Mutations in a minibinder against a DUF4926 domain-containing protein

The target was a DUF4926 domain-containing protein from Cyanophyceae, possibly one domain of a larger chain.

Target sequence: MKVQYPLFSQVALAQDLPEYNLKRGNVATIVEHYPMPEGEEDGYSLEGFDLPNVTIEVPASQIIPISQWQQEEMILAKLRQLSGARLLQLQDYLDFLLQKEESEHQSA

Starting binder, 64 residues: MGVLEVEGYRFIYPINPDNFPMAMITLPPEGEEDSEEERRRRRRLRREVWEYLSDELRRLREAR

Predicted structure:
């Protein structure tokens, strides 16, 4: 099943769109959803980039939930404060969590 | 950058085949109001243009 974003929810850009002077982390509101055939990403219309009556259409992979963006930014800020030894410990823990994510189908 | 104009709407998009599908900007005709009829037209055009450009970019990527 594809991940779908609710209409009128807020999301953040997952990558820069320099041709439009937009940056990763810029926040927008989803105003339309364009379902696509199997094998293609859905598209979403975004508003709220301080450009009235202008929408920007992106594939689903170019947005993330705003709460996820905020969490990732907090984690990155903490990473920059760690020593090299602590970063190695964190890397091992992240590897463990990623393996756990792969096995999370067990609850059914 | 590419531009398509359909029914007074302008669709501005990158022509970089490495972006899939693509990000595009939709500019409404000057002076349009936000009515239900206008909203349906805008949605239809964005969907049709999005599908057309997605197919075109896929073909360009496969031809490389």
């Amino acid at each position: 099943m594809k991940v779908q974003y609710p209409l009128f929810s807020q999301v953040a850009l997952a990558q820069d769109l320099p041709e439009y002077n937009l940056k990763r982390g810029n926040v927008a509101t989803i105003v339309e959803h364009y379902p696509m055939p199997e094998g293609e990403e859905d598209g979403y219309s975004l508003e709220g980039f301080d450009l009235p009556n202008v929408t920007i259409e992106v594939p689903a992979s170019q947005i993330i939930p705003i709460s996820q963006w905020q969490q990732e930014e907090m984690i990155l800020a903490k990473l920059r404060q760690l020593s090299g030894a602590r970063l190695l410990q964190l890397q091992d823990y992240l590897d463990f969590l990623l393996q756990k994510e792969e096995s999370e189908h067990q609850s059914a | 950058m590419g531009v398509l104009e359909v029914e007074g709407y302008r669709f501005i998009y990158p022509i970089n085949p490495d972006n899939f599908p693509m990000a595009m900007i939709t500019l409404p005709p000057e002076g349009e109001e936000d009515s239900e009829e206008e909203r349906r037209r805008r949605r239809r055009l964005r969907r049709e243009v999005w599908e057309y450009l997605s197919d075109e970019l896929r073909r360009l990527r496969e031809a490389r």

The site considered here comprised target strand residues, including E32, Y34 and T55 to P59, loop residues such as L17, Y20, M36 and V54, and the helical Q62. All structures and outcomes below were predicted by computation, and none was checked by experiment.

Each mutant was made from, and compared with, the best design up to that point, called the parent sequence. The starting binder had no reliably modelled position on the target.

1. R46M replaced a charged arginine in the binder's first helix with nonpolar methionine. The arginine had no assignable contacts. Predicted affinity stayed about the same, and the mutant also lacked a dependable placement, so the parent sequence was kept.

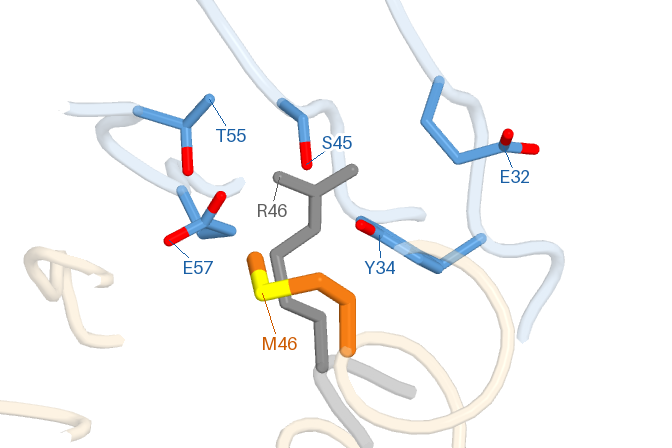
R46M near target E32, Y34, T55 and E57, with the old side chain gray, the new one orange and target residues blue. Throughout, dashed lines are the polar contacts of just the one model drawn; the description keeps to bonds found in a majority of the models.

2. F20I removed an aromatic ring from a binder loop, and M24Q made a residue of the third strand polar. Neither original residue had known partners. The mutant was predicted to bind about as well as the parent sequence, and its placement remained unresolved.

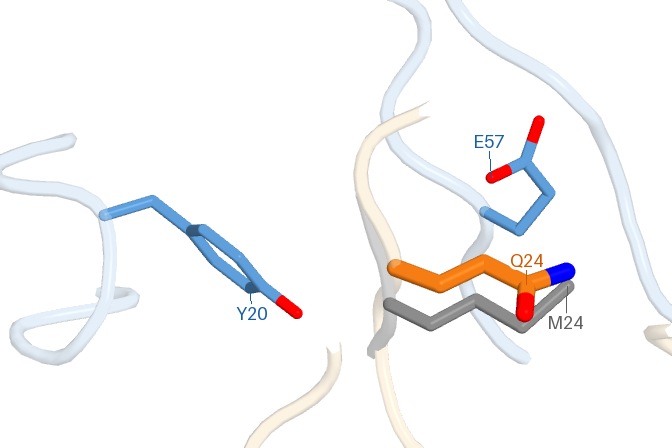
M24Q with target Y20 and E57.

3. M24Q was next paired with R47K, an exchange of positive side chains in the first helix, again with no established contacts. Predicted affinity hardly moved. No convincing complex emerged, leaving nothing to interpret chemically.

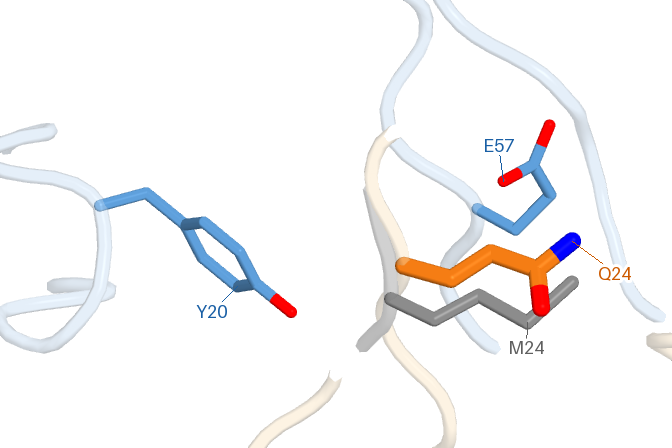
M24Q beside target Y20 and E57.

4. M1F put an aromatic ring at the binder's amino terminus, while P14A removed a loop proline. What the old residues touched was unknown. Predicted binding was essentially unchanged and the placement still uncertain, so the starting binder remained the parent sequence.

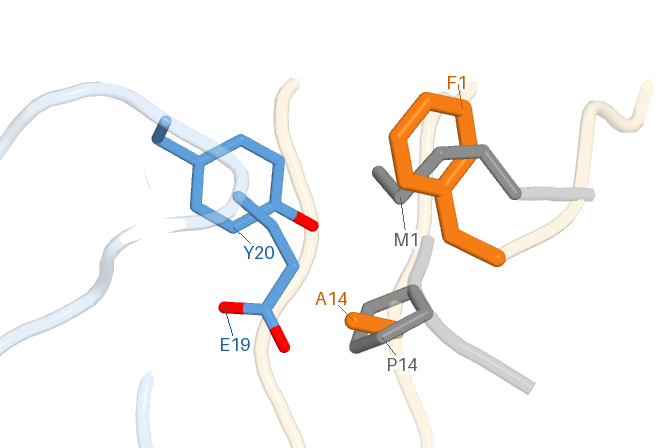
M1F and P14A with target E19 and Y20.

5. I25M and L27I exchanged hydrophobic side chains in the binder's third strand, where neither old residue had defined contacts. Predicted affinity rose sharply, and this mutant became the parent sequence. The complex was now well defined: M25 lay against target Y20 and I56, and I27 against target V54. Flexible methionine and strand-favoring isoleucine plausibly suited this hydrophobic patch, although their contributions could not be separated.

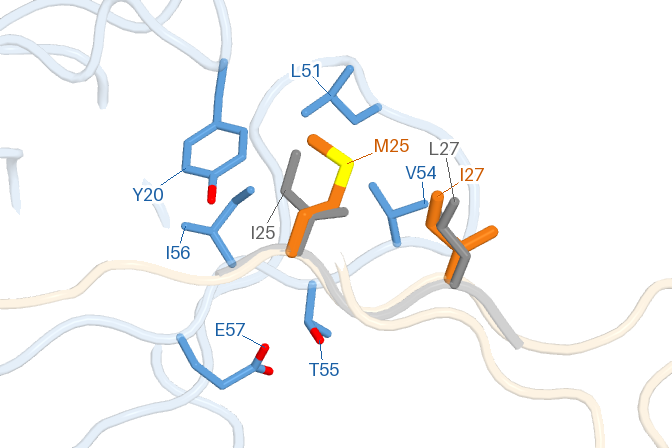
I25M and L27I with target Y20, L51, V54 and I56.

6. Y13W enlarged a second-strand residue that only grazed target Y20, and E51D shortened a helix residue resting against target M36. Predicted affinity held roughly steady, and neither mutation was kept. W13 remained marginal to Y20, D51 scarcely reached M36, and binder D55 no longer sat near the like-charged target E40. Both mutated positions seemed peripheral.

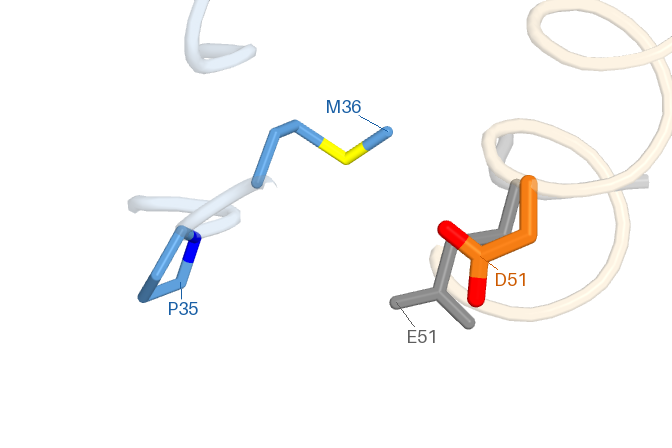
E51D with target P35 and M36.

7. M1Q substituted a polar amide for the terminal methionine, which touched target E19 and Y20. The mutant was predicted to bind much like the parent sequence, which stayed in place. Q1 only brushed those residues, and binder E51 lost contact with target M36, suggesting that neither interaction contributed much.

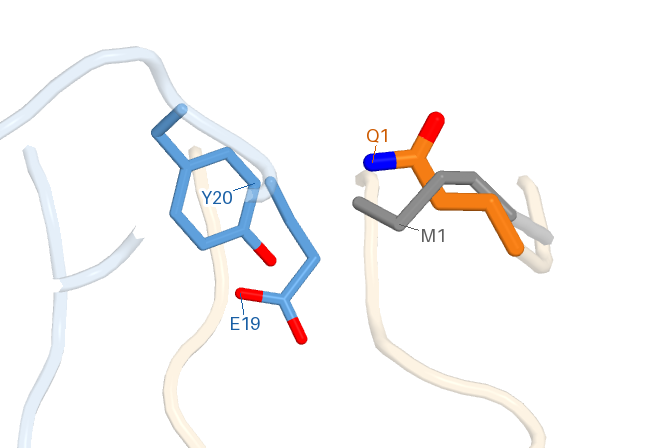
M1Q with target E19 and Y20.

8. M25Q placed glutamine in the third strand, where methionine met target Y20 and I56. Predicted affinity fell steeply, and the mutation was dropped. Q25 still touched both and reached target V54 too, while binder E51 left target M36. Because the two side chains are similar in length, polarity was the likely problem: an amide gives up water on entering a hydrophobic patch and needs hydrogen bonds in return.

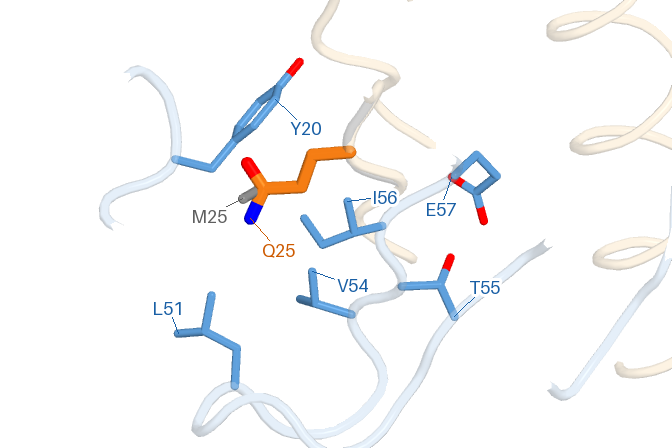
M25Q with target Y20, V54 and I56.

9. R43M and R46F removed two positive charges from the first helix. R43 had formed a salt bridge with target E32; R46 had hydrogen-bonded to target Y34 and lain against both Y34 and E57. The mutant was predicted to bind much worse and was discarded. M43 and F46 kept the same neighbors without the polar bonds, and binder R39 took up a salt bridge with E32. Binder M24, R47 and W50 lost contacts with target E57, Y34 and G43, respectively. The helix may have been unsettled, but neither mutation could be singled out.

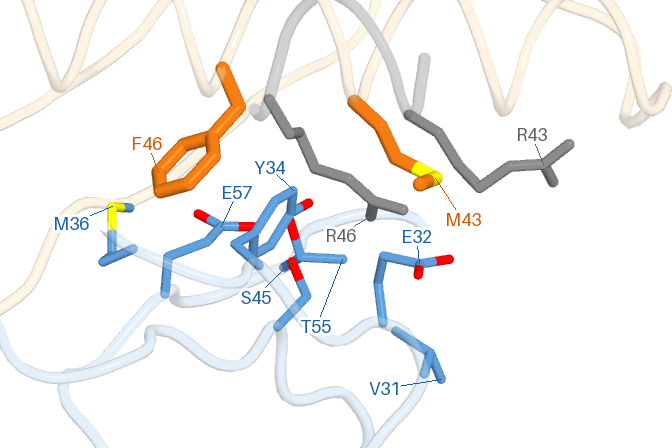
R46F and R43M with target E32, Y34 and E57.

10. I27Y introduced a large aromatic side chain where the binder's third strand met target V54. Predicted affinity fell, so I27 stayed. Y27 still touched V54; elsewhere, binder R46 gained a salt bridge with target E57 and binder E51 lost target M36. The contacts offered no clear explanation, though a compact aliphatic residue may have fitted beside the valine more easily.

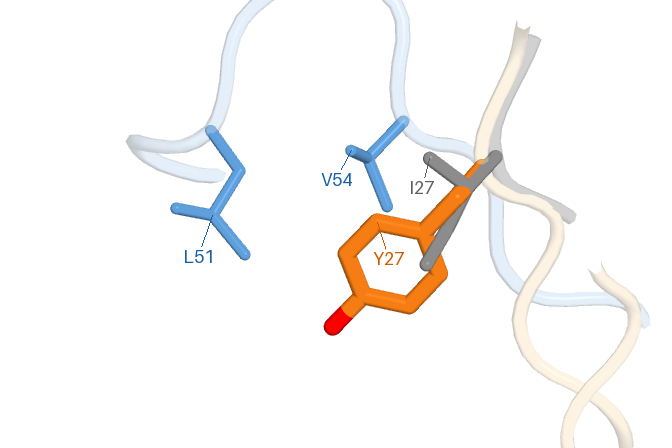
I27Y with target L51 and V54.

11. A23F enlarged a loop alanine that touched target L17 and hydrogen-bonded through its backbone to target Y20. R47N shortened a helix arginine that lay against target Y34 and bonded to the target's H33 backbone. This pair was predicted to bind worse and was set aside. F23 reached L17, Y20 and target V58, and N47 still touched Y34, but both hydrogen bonds disappeared. A new backbone bond from binder M25 to Y20 and a salt bridge from binder R46 to target E57 apparently did not compensate. Either mutation could have been responsible.

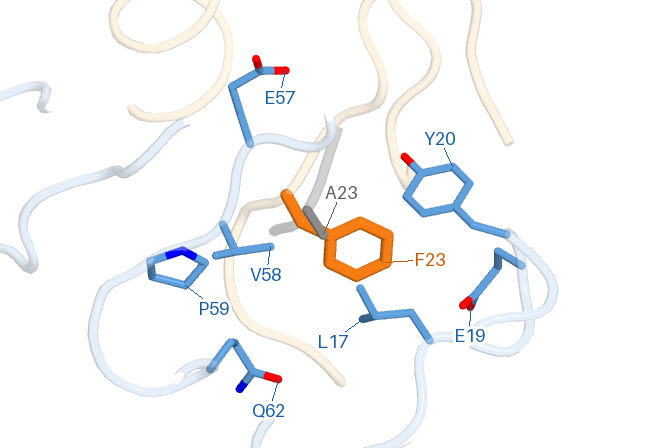
A23F with target L17, Y20 and V58.

12. M25A cut the methionine touching target Y20 and I56 back to a methyl group. Predicted affinity declined, though less than with glutamine, and M25 was retained. A25 met Y20 but no longer reached I56, while binder R46 again paired with target E57. Together, the two substitutions suggested that this position needed both reach and nonpolar character.

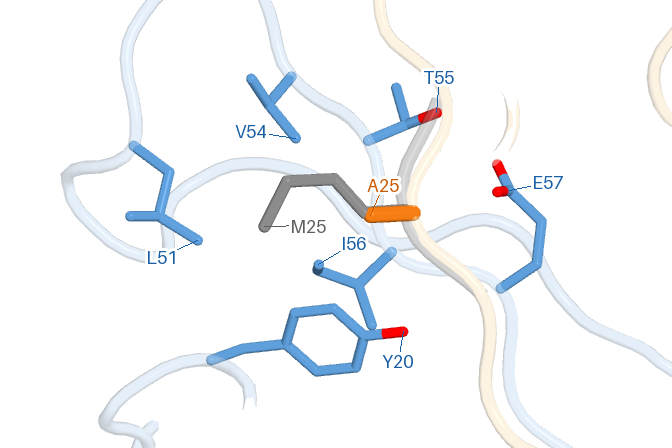
M25A with target Y20, V54 and I56.

13. M1Y changed the terminal residue touching target E19 and Y20. T26N changed a third-strand threonine that paired backbone to backbone with target T55 and hydrogen-bonded to target E57. A large fall in predicted affinity followed, and the parent sequence stood. Y1 found no stable partner, and N26 kept the backbone pairing but lost the E57 bond. Binder R46 gained contact with T55 and a salt bridge with E57. Since M1Q had been tolerated, losing the strand-favoring threonine and its hydrogen bond was the likelier cause, although T26N was not tried alone.

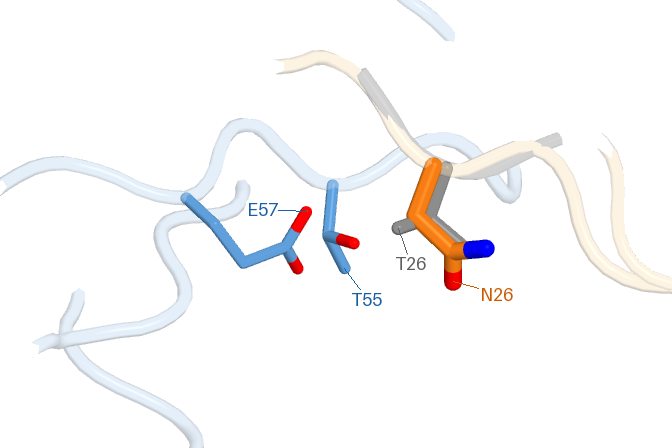
T26N with target T55 and E57.

14. I27Y, at the contact with target V54, was combined with R46Y, replacing the helix arginine that bonded to target Y34 and touched target E57. The combination was predicted to bind worse and was not adopted. Y27 still met V54, and Y46 touched Y34, G43 and E57 on the target without the hydrogen bond. Binder P28, R47 and W50 lost contacts, while binder N19 and R43 gained them. I27Y had already lowered predicted affinity alone, so the effect of R46Y remained unclear.

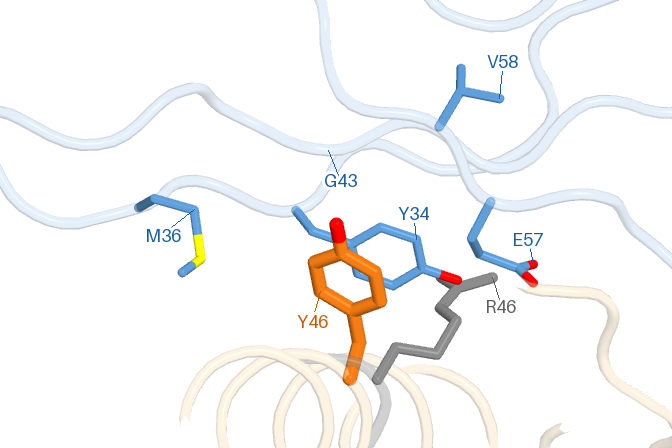
R46Y with target Y34, G43 and E57, the old binder overlaid on the new pose.

15. R47K, now on its own, replaced the helix arginine that contacted target Y34 and bonded to the target's H33 backbone. Predicted affinity was little altered, and R47 stayed. K47 kept the Y34 contact but lost the bond, while binder N19 gained one to target E19. The H33 bond therefore appeared dispensable, at least with a long, positive side chain in place.

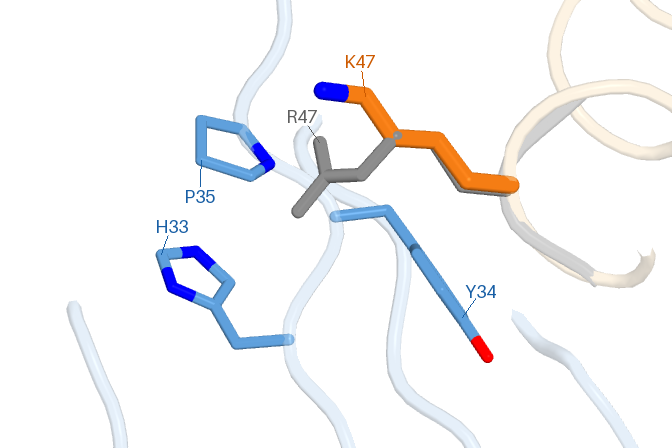
R47K with target H33, Y34 and P35.

16. R46I put a branched hydrophobic residue in place of the helix arginine that bonded to target Y34 and lay against Y34 and E57. The mutant was predicted to bind better and became the parent sequence. I46 kept both neighbors without the hydrogen bond. Binder R42 gained a bond to target T55, and binder R47 one to the target's P35 backbone. A compact nonpolar group may have seated the helix better without burying a charge. Hydrophobicity alone was no guarantee: R46M had not helped the starting binder, which lacked the strand mutations, and aromatic replacements had appeared only in double mutants with lower predicted affinity.

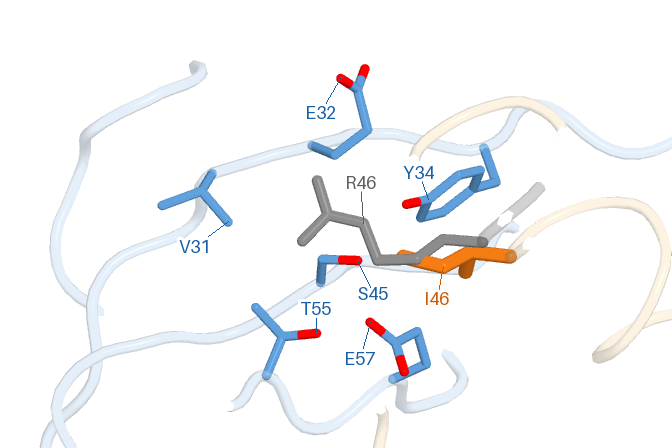
R46I with target Y34, T55 and E57.

17. P21I and A23P moved a proline along the loop before the third strand. P21 had touched target P59 and bonded through its backbone to target Q62; A23 had touched target L17 and made a backbone bond to target Y20. Predicted affinity dropped, and both mutations were rejected. I21 hardly reached P59 and lost the Q62 bond, whereas P23 kept the alanine's interactions and added packing against Y20. This pointed toward position 21, though the new proline might also have strained the loop.

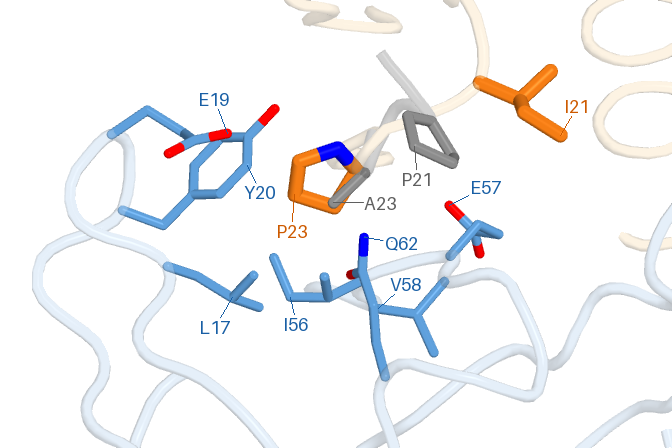
A23P and P21I with target L17, Y20 and Q62.

The best design overall was mutant 16, which carried I25M, L27I and R46I and was predicted to bind far better than the starting binder.

Final sequence: MGVLEVEGYRFIYPINPDNFPMAMMTIPPEGEEDSEEERRRRRRLIREVWEYLSDELRRLREAR

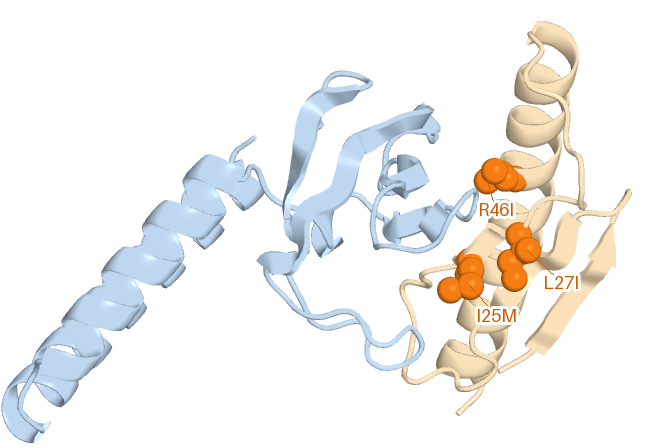
The whole final complex, with the target pale blue, the binder pale orange and side chains differing from the start as orange spheres.

The predictions favored a binder that paired a strand with the target's own, through backbone hydrogen bonds from binder M24 and T26 to target E57 and T55. Position 25 called for a long nonpolar side chain over target Y20, V54 and I56, and position 27 for a compact aliphatic one beside V54. Glutamine or alanine at 25 and tyrosine at 27 were substitutions to avoid.

On the binder's helix, the predictions favored isoleucine over arginine at 46, against target Y34 and E57. It was flanked by R42 bonding to target T55, R43 forming a salt bridge with target E32, and W50 covering target E57 to P59, although none of these three was varied alone. Evidence from double mutants more tentatively supported keeping R43, the hydrogen-bonding T26 and the loop's P21 and A23, and avoiding aromatic rings at 46. Binder positions 1, 13, 47 and 51 tolerated some substitutions, with no predicted gain.